# Fitting a nanobody to a mixed surface on LPXK

The site on Arabidopsis thaliana LPXK, a probable mitochondrial tetraacyldisaccharide 4'-kinase, combined an exposed strand, hydrophobic helical side chains and charged groups. A binder had to cover nonpolar surface while compensating any polar groups it stripped of water. All structures and binding outcomes here were computed, not measured.

Target sequence: IASSLYGVALQIRRSLYRYSLLQKHRLPVPVISVGNLSWGGNGKTPMVEYISQFLVDSGLTPLILTRGYAGGDEVKMLERHLRGGPVKIGVGANRAATAALFLDKYGCVDSSSLRSFFDLHERAQVWTISEKIGCIILDDGMQHWSLSRDLEIVMLNGLNPWGNGHLMPHGPLREPLLALERADVAVVHHVDLITKQSLRDIENMIQGFKKSIPIFYSKMVPKYLFDVKNARSHVALEALRCASVLCVSAIGSADAFVKSIEMTGAHYVDRLDFSDHHLFEAEDVETMSRRAKGLEHKSNCKPIIVVTEKDYDRDPEILKCLDSYTVLVLCSELQITPILETDVDSFNYTLMKALAAKFYVSS

Starting nanobody: QVQLVESGGGVVQPGRSLRLSCAASGFTFSQYAMAWYRQAPGKQRELVAFISSGGDYTNYADSVKGRFTISRDNSKNTMYLQMNSLKPEDTAVYYCARVMVYMTSGKYRVFDYWGQGTQVTVSS

Here is the predicted structure of the unmutated complex.
């Protein structure tokens, strides 16, 4: 009954926008939305970070808009990764109001400056990054219909793209699959963890709703670790080579996490899996200590405990209670993966097209 | 209608403690970051403490760090400020404020509602 009421409410909202009974706000800078149709594991936050870095490398200052709602481990992780750079992360319940206030405070890059940038870039001139906002990224923006967007990117979890096919609360879907018609680009995440047949089935389903939609692919690539007692530390993956490692996680993809650690060349790898979204408690820390002590006796060396970024950001302080052991956080990045004839440059070109379209349409 | 009601102020001797409460109504409390501000006579309002909507990020003015603790209970729509080791310079009217927009770096915050304030006086 609750899922049916939710579905009817979504249909009413869709109809109101379709028939121009509710107005969308148009912003004076390009707007890229990164969203999903279902909860969990679809790579949304890593993609926001990827696009942010791409924009910075292109000489533009991004503004990420997020609600920062409960479960704020995504906002914490994003801020931790982007701290010290030019990216602005604006938090507010009303995305349009947040956008307006930031644009008023920092200004926005005008179209004539960007046309000059594109012209001069061909001649290898260096574009100086402006403090003015050059692009807005809507984090989890697909269900936020009040802002007009220039590019709608939909992330799908390759391991479980559709859930049970039901809307909340009976299933993980936030919208019916027909909502794929609004997507400009689909990205299938975790493609390294699924079969080619599963990937083709996902592609066929997507194309059943929008035939010509570009489909890209992504995966998470381990890069480094940091110590929970010093979040600014940078430990190379090679530190796990020949080590005894206890993998601890409360995520939906624990097998992928453990496999990533095994690939570092660790001598012995044990695991302690909690349910997805589990909040660690003092009893869990005791369990971790007991498991680590057991591994220590078995391997005749003191093990390293490794956790995911999501588990760390959920509650950084609880993990510091493991005083007797080194506890490291595995940090990974999203990588666009060419599978068929699609390549990495094609995705980045799609981003650049969205930027360019905003500036040439007005003239 | 958004309402923020502070309580728990009073007159105390230096070195003592007070706990302030802010009861919120008229909005979905769990969706908003919140803050405590204070204003001493003849001075501008200053940020005392900030807490994110989920309670997982807090930030304090240097003058109160280590002595004051901000917390919230989203199930009771209430924010708290535990003030320990009070000093005469902590004497001010303390305001509960709702954060409309903030930048995660802390370089920018916009507040849209304040309470009426509660007086805290620390005198020997």
């Amino acid at each position: 009954i609750a899922s049916s009421l939710y579905g009817v409410a979504l249909q009413i909202r869709r109809s109101l926008y379709r028939y121009s009974l509710l107005q969308k706000h148009r912003l004076p800078v390009p707007v890229i939305s990164v969203g999903n149709l279902s909860w969990g594991g679809n790579g949304k936050t890593p993609m926001v970070e990827y696009i942010s870095q791409f924009l910075v490398d292109s000489g533009l200052t991004p503004l990420i808009l997020t609600r920062g709602y409960a479960g704020g481990d995504e906002v914490k992780m994003l801020e931790r990764h982007l701290r010290g750079g030019p990216v602005k992360i604006g938090v507010g319940a009303n995305r349009a109001a947040t956008a307006a206030l930031f644009l008023d405070k920092y200004g926005c890059v005008d179209s004539s400056s960007l046309r000059s940038f594109f012209d001069l870039h061909e001649r290898a001139q260096v574009w100086t990054i402006s403090e003015k906002i050059g692009c807005i990224i809507l984090d989890d923006g697909m269900q936020h219909w009040s802002l007009s967007r220039d590019l709608e990117i939909v992330m799908l979890n390759g391991l479980n793209p559709w859930g049970n096919g039901h809307l909340m609360p009976h299933g993980p879907l936030r919208e019916p699959l027909l909502a794929l018609e609004r997507a400009d680009v689909a990205v299938v995440h975790h493609v390294d963890l699924i079969t080619k047949q599963s990937l083709r089935d996902i592609e066929n389903m997507i194309q059943g709703f929008k035939k010509s939609i570009p489909i890209f692919y992504s995966k998470m690539v381990p890069k480094y670790l940091f110590d929970v007692k010093n979040a600014r530390s940078h430990v190379a993956l090679e530190a796990l080579r020949c080590a005894s490692v206890l993998c601890v996680s409360a995520i939906g993809s624990a097998d992928a996490f453990v496999k990533s650690i095994e690939m570092t060349g660790a001598h012995y790898v044990d695991r302690l899996d909690f349910s997805d979204h589990h909040l660690f408690e003092a009893e869990d820390v005791e369990t971790m200590s007991r498991r680590a002590k057991g591994l220590e006796h078995k391997s005749n060396c003191k093990p390293i405990i490794v956790v995911t970024e999501k588990d760390y950001d959920r509650d950084p302080e609880i993990l510091k209670c493991l005083d007797s052991y080194t506890v490291l956080v595995l940090c990974s990045e999203l990588q666009i993966t060419p599978i068929l004839e699609t390549d990495v440059d094609s995705f980045n070109y799609t981003l650049m097209k969205a930027l360019a379209a905003k500036f040439y349409v007005s003239s | 209608q958004v309402q923020l009601v502070e309580s728990g102020g009073g007159v105390v001797q230096p070195g003592r403690s007070l706990r302030l409460s802010c009861a919120a109504s008229g909005f979905t409390f769990s969706q908003y970051a919140m803050a405590w501000y204070r204003q001493a006579p003849g001075k501008q309002r200053e940020l005392v403490a900030f807490i994110s909507s989920g309670g997982d990020y807090t930030n304090y003015a240097d003058s109160v760090k280590g002595r004051f603790t901000i917390s919230r209970d989203n199930s009771k729509n209430t924010m708290y400020l535990q003030m320990n080791s009070l000093k005469p310079e902590d004497t001010a009217v303390y305001y509960c404020a709702r954060v409309m927009v903030y930048m995660t770096s802390g370089k920018y915050r916009v507040f849209d509602y304040w309470g009426q304030g509660t007086q805290v006086t620390v005198s020997s």

Residues were numbered sequentially along each chain, without an antibody scheme. The nanobody's CDR3 loop paired with the target strand at I89 and V91. Each variant was built from and compared with the reference, the best design so far.

## Y57F and Y108D

Binder Y57 in CDR2 had no stable partner, whereas Y108 in CDR3 lay against target F102 and K105 and hydrogen-bonded to the L101 backbone. With both edits, the complex was predicted to form far less readily. No reliable pose emerged. Replacing a packed ring with a carboxylate was plausibly costly, but neither edit was isolated.

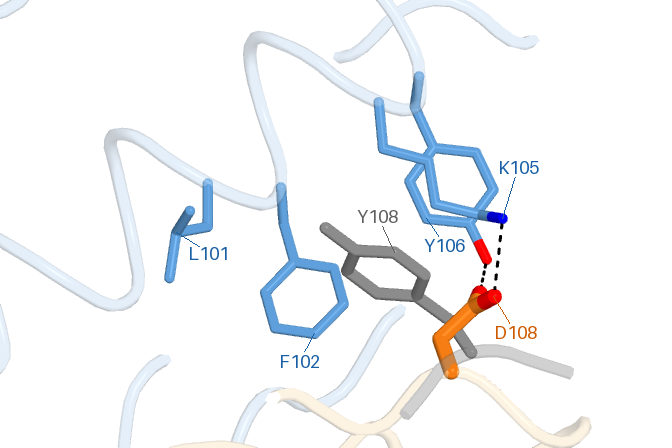
Y108D near target L101, F102, K105 and Y106, with the old side chain gray, the new orange and target residues blue. Throughout, dashed lines are the polar contacts of just the one model drawn; the description keeps to bonds found in a majority of the models.

## Y57I

This edit put a branched aliphatic side chain in place of binder Y57, which lacked a steady contact. The prediction was a large impairment, with no dependable placement on the target. The contacts did not explain this sensitivity.

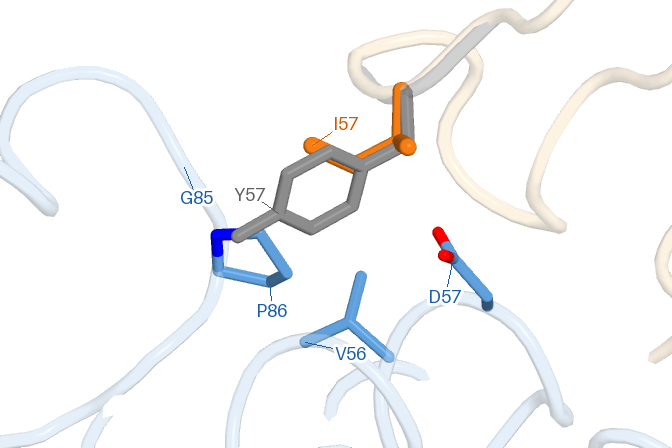
Y57I near target V56, D57, G85 and P86, with the reference overlaid on the variant's pose.

## Y57W and M100K

Binder Y57, still unpartnered, became tryptophan, while M100 in CDR3, resting on target L101, became lysine. Binding was predicted to strengthen, and this variant became the reference.

W57 packed against target K76 and E79, and K100 kept the L101 contact. Binder D56 exchanged its salt bridge with K76 for a backbone hydrogen bond. The larger ring probably helped by reaching the helix, although either edit could have contributed.

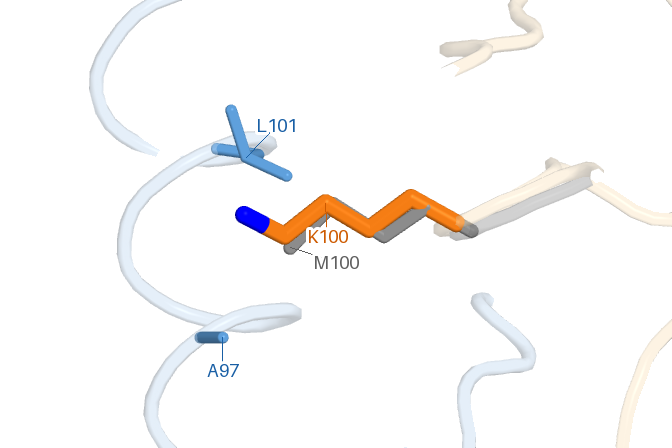
M100K beside target A97 and L101.

## Y102F

Binder Y102 in CDR3 touched target V91 and paired with its backbone. Without the hydroxyl, the complex was expected to form about as readily, so the reference stayed. Both interactions survived, suggesting that the hydroxyl was dispensable. Binder S53 gained contacts with target Y69, while binder Y108 lost packing against target Y106.

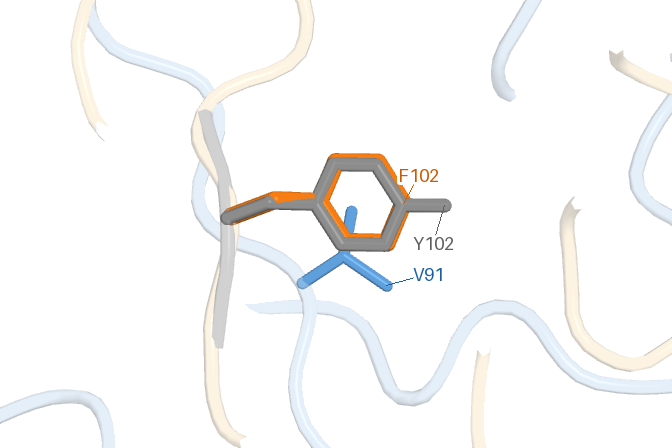
Y102F beside target V91.

## K100R

Binder K100, lying against target L101, became arginine. The computed outcome was a severe impairment, and the pose became uncertain. Since charge was conserved, the broad guanidinium group may have fitted poorly where slender lysine and methionine had been accommodated.

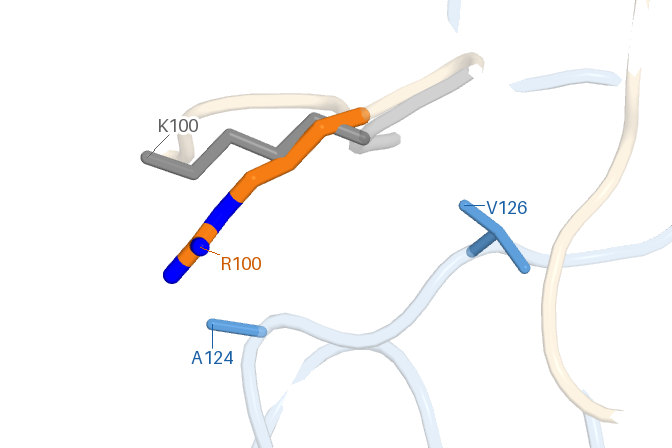
K100R near target A124 and V126, with the reference overlaid on the variant's pose.

## K100M and T104V

Binder K100 touched target L101. T104, also in CDR3, packed against target E79 and I89, hydrogen-bonding to the former and pairing backbones with the latter. With these edits, binding was predicted to weaken greatly.

The nanobody moved, placing M100 at target F54, S346 and M352, and V104 along target E341 to V344. Valine lacks a hydroxyl to offer E79, a plausible cause that could not be separated from the loss of lysine.

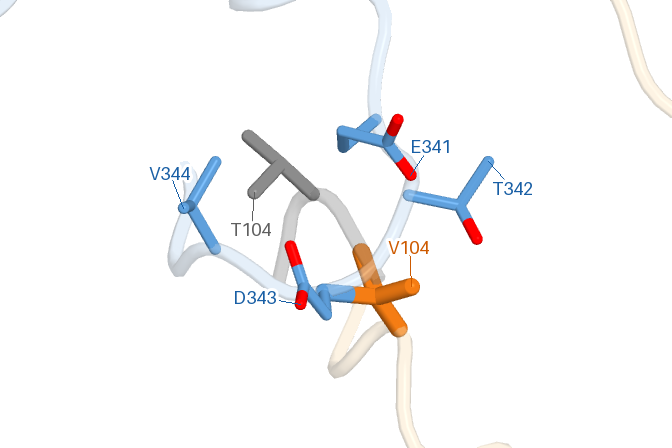
T104V near target E341, T342, D343 and V344, with the reference overlaid on the variant's pose.

## Q31E and Y102W

Binder Q31 in CDR1 only grazed target R67 and A93, while Y102 paired with target V91. After both edits, the complex was predicted to form more readily, making this the new reference.

E31 formed a salt bridge with R67, and W102 preserved the packing and backbone bond at V91. Charge pairing offered the clearest explanation, though the larger ring may also have helped.

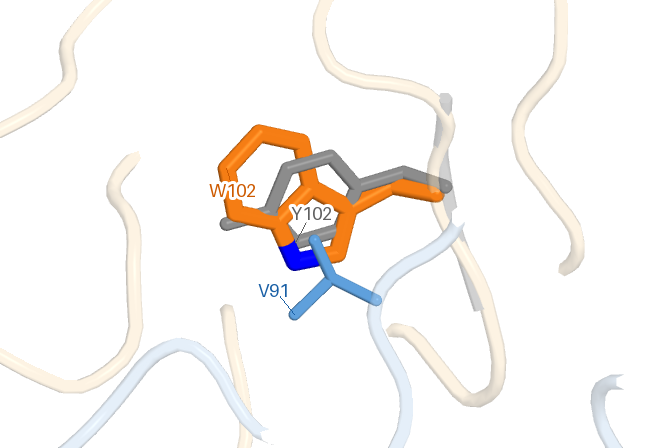
Y102W beside target V91.

## E31Q and S53G

Binder E31 held the salt bridge to target R67, and S53 in CDR2 brushed target G68 and Y69. Editing both gave a large predicted impairment, without a credible pose. Neutralizing E31 may have removed an anchor, and glycine may have loosened the loop, but their shares remained unknown.

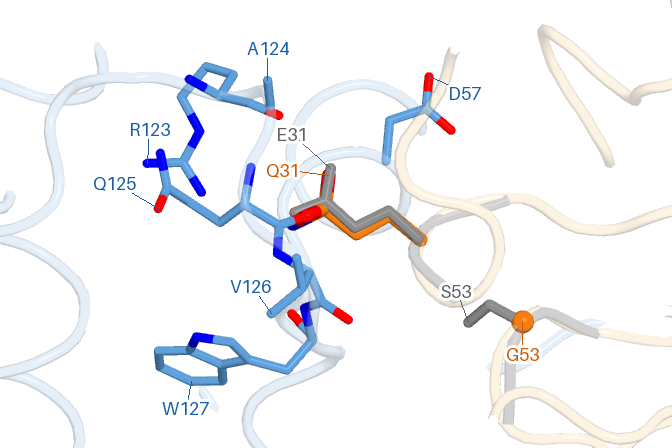
E31Q and S53G near target D57 and R123 to W127, with the reference overlaid on the variant's pose.

## M103Y

Binder M103 in CDR3 nestled against target K88, F102 and Y106. With tyrosine there, modelled binding weakened sharply. No trustworthy pose remained, perhaps because a rigid ring could not fit the space occupied by flexible methionine.

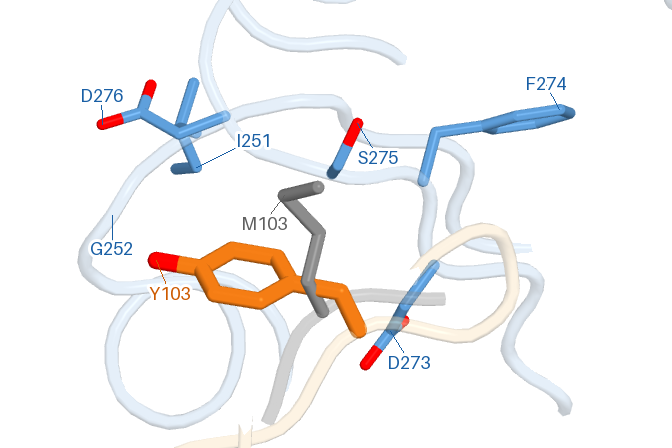
M103Y near target I251, G252 and D273 to D276, with the reference overlaid on the variant's pose.

## M103Q

The same methionine, touching target K88, F102 and Y106, became glutamine. The complex was predicted to form about as readily, and the reference was retained.

Q103 kept both aromatic contacts and hydrogen-bonded to Y106, possibly offsetting lost packing against K88. Binder E31 and Y108 also gained packing against target Y69 and L101, respectively.

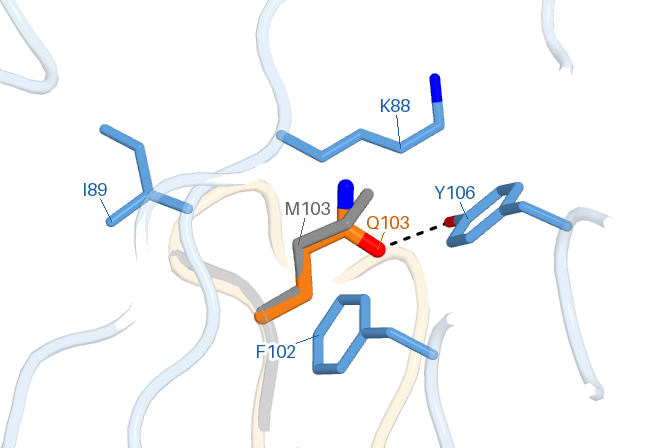
M103Q among target K88, I89, F102 and Y106.

## M103E

Glutamate next replaced binder M103 amid target K88, F102 and Y106. The prediction was an improvement, and the edit entered the reference.

Like glutamine, E103 packed against both rings and hydrogen-bonded to Y106, while binder Y108 gained packing against target L101. Its advantage probably lay in its charge, perhaps through attraction to nearby K88, although no salt bridge appeared.

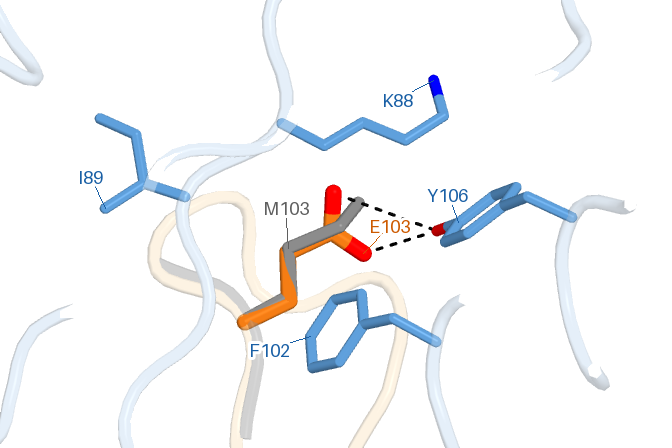
M103E among target K88, I89, F102 and Y106.

## G54V and K107M

Binder G54 in CDR2 had no lasting contact, and K107 in CDR3 skimmed target K105 and Y106. With both replaced, binding was expected to persist roughly unchanged, and neither edit was kept.

V54 reached target A70, while M107 stayed peripheral. Binder D56 regained its salt bridge, but W57, V101 and T104 each lost an interaction, so gains and losses may have cancelled.

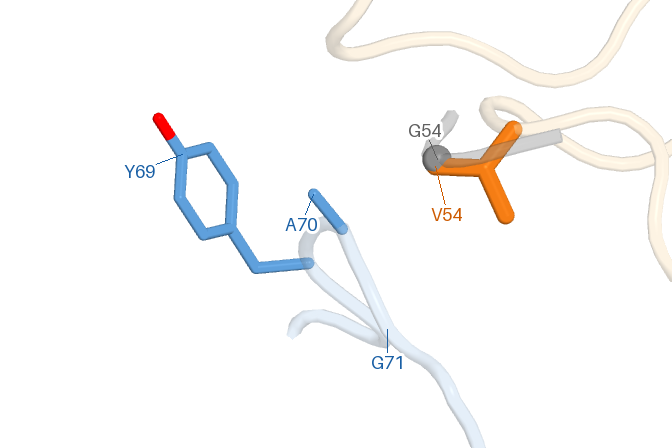
G54V beside target Y69, A70 and G71.

## D56T and W102M

Binder D56 in CDR2 touched target G72 and made a backbone hydrogen bond to K76, while W102 paired with target V91. With these edits, the complex was predicted to form far less readily.

T56 engaged target G71 and kept the K76 bond, and M102 retained the V91 contacts. However, binder T104 and Y108 lost their hydrogen bonds to target E79 and L101, respectively. Either edit might have unsettled CDR3.

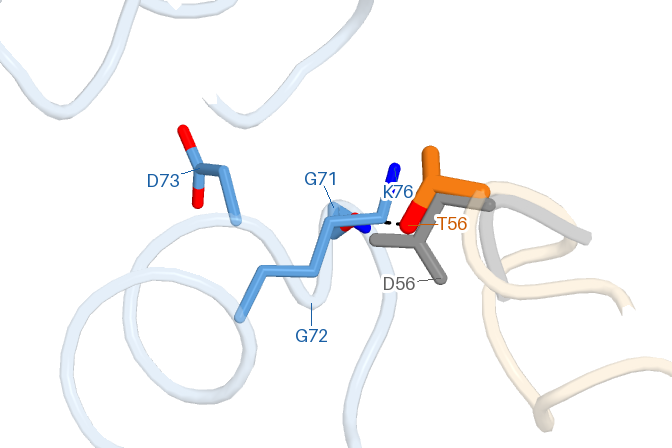
D56T beside target G71, G72, D73 and K76.

## W57D

Binder W57 covered target V75, K76 and E79. Aspartate there brought a predicted impairment, leaving the reference in place.

D57 found no stable partner. Binder T104 lost its hydrogen bond to E79, and binder D56 traded its backbone bond to K76 for a salt bridge. The indole had probably supplied packing that a short carboxylate could not.

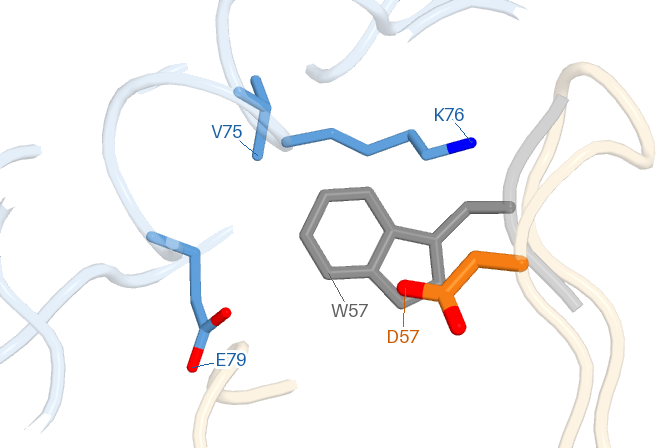
W57D beside target V75, K76 and E79.

## What the predictions favored

The best design was the M103E variant, which also carried Q31E, Y57W, M100K and Y102W. Its predicted binding ranked far above the start, with a confidently modelled interface.

Final sequence: QVQLVESGGGVVQPGRSLRLSCAASGFTFSEYAMAWYRQAPGKQRELVAFISSGGDWTNYADSVKGRFTISRDNSKNTMYLQMNSLKPEDTAVYYCARVKVWETSGKYRVFDYWGQGTQVTVSS

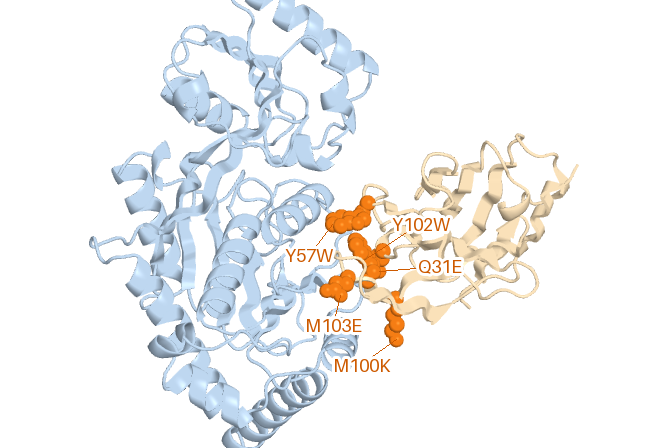
The final complex, with the target pale blue, the binder pale orange and side chains differing from the start as orange spheres.

The predictions favored a CDR3 that paired with target V91 and I89 through an aromatic residue at 102 and threonine at 104, while binder V101, Y108 and V110 covered the neighboring helix. Around this core, the preferred binder had tryptophan at 57, a slender side chain at 100, glutamate at 31 facing target R67, and glutamate at 103 facing target Y106.

They disfavored isoleucine or aspartate at binder position 57, arginine at 100 and tyrosine at 103. Edits such as Y108D, T104V, E31Q and W102M also warranted caution, although each was tested only alongside another.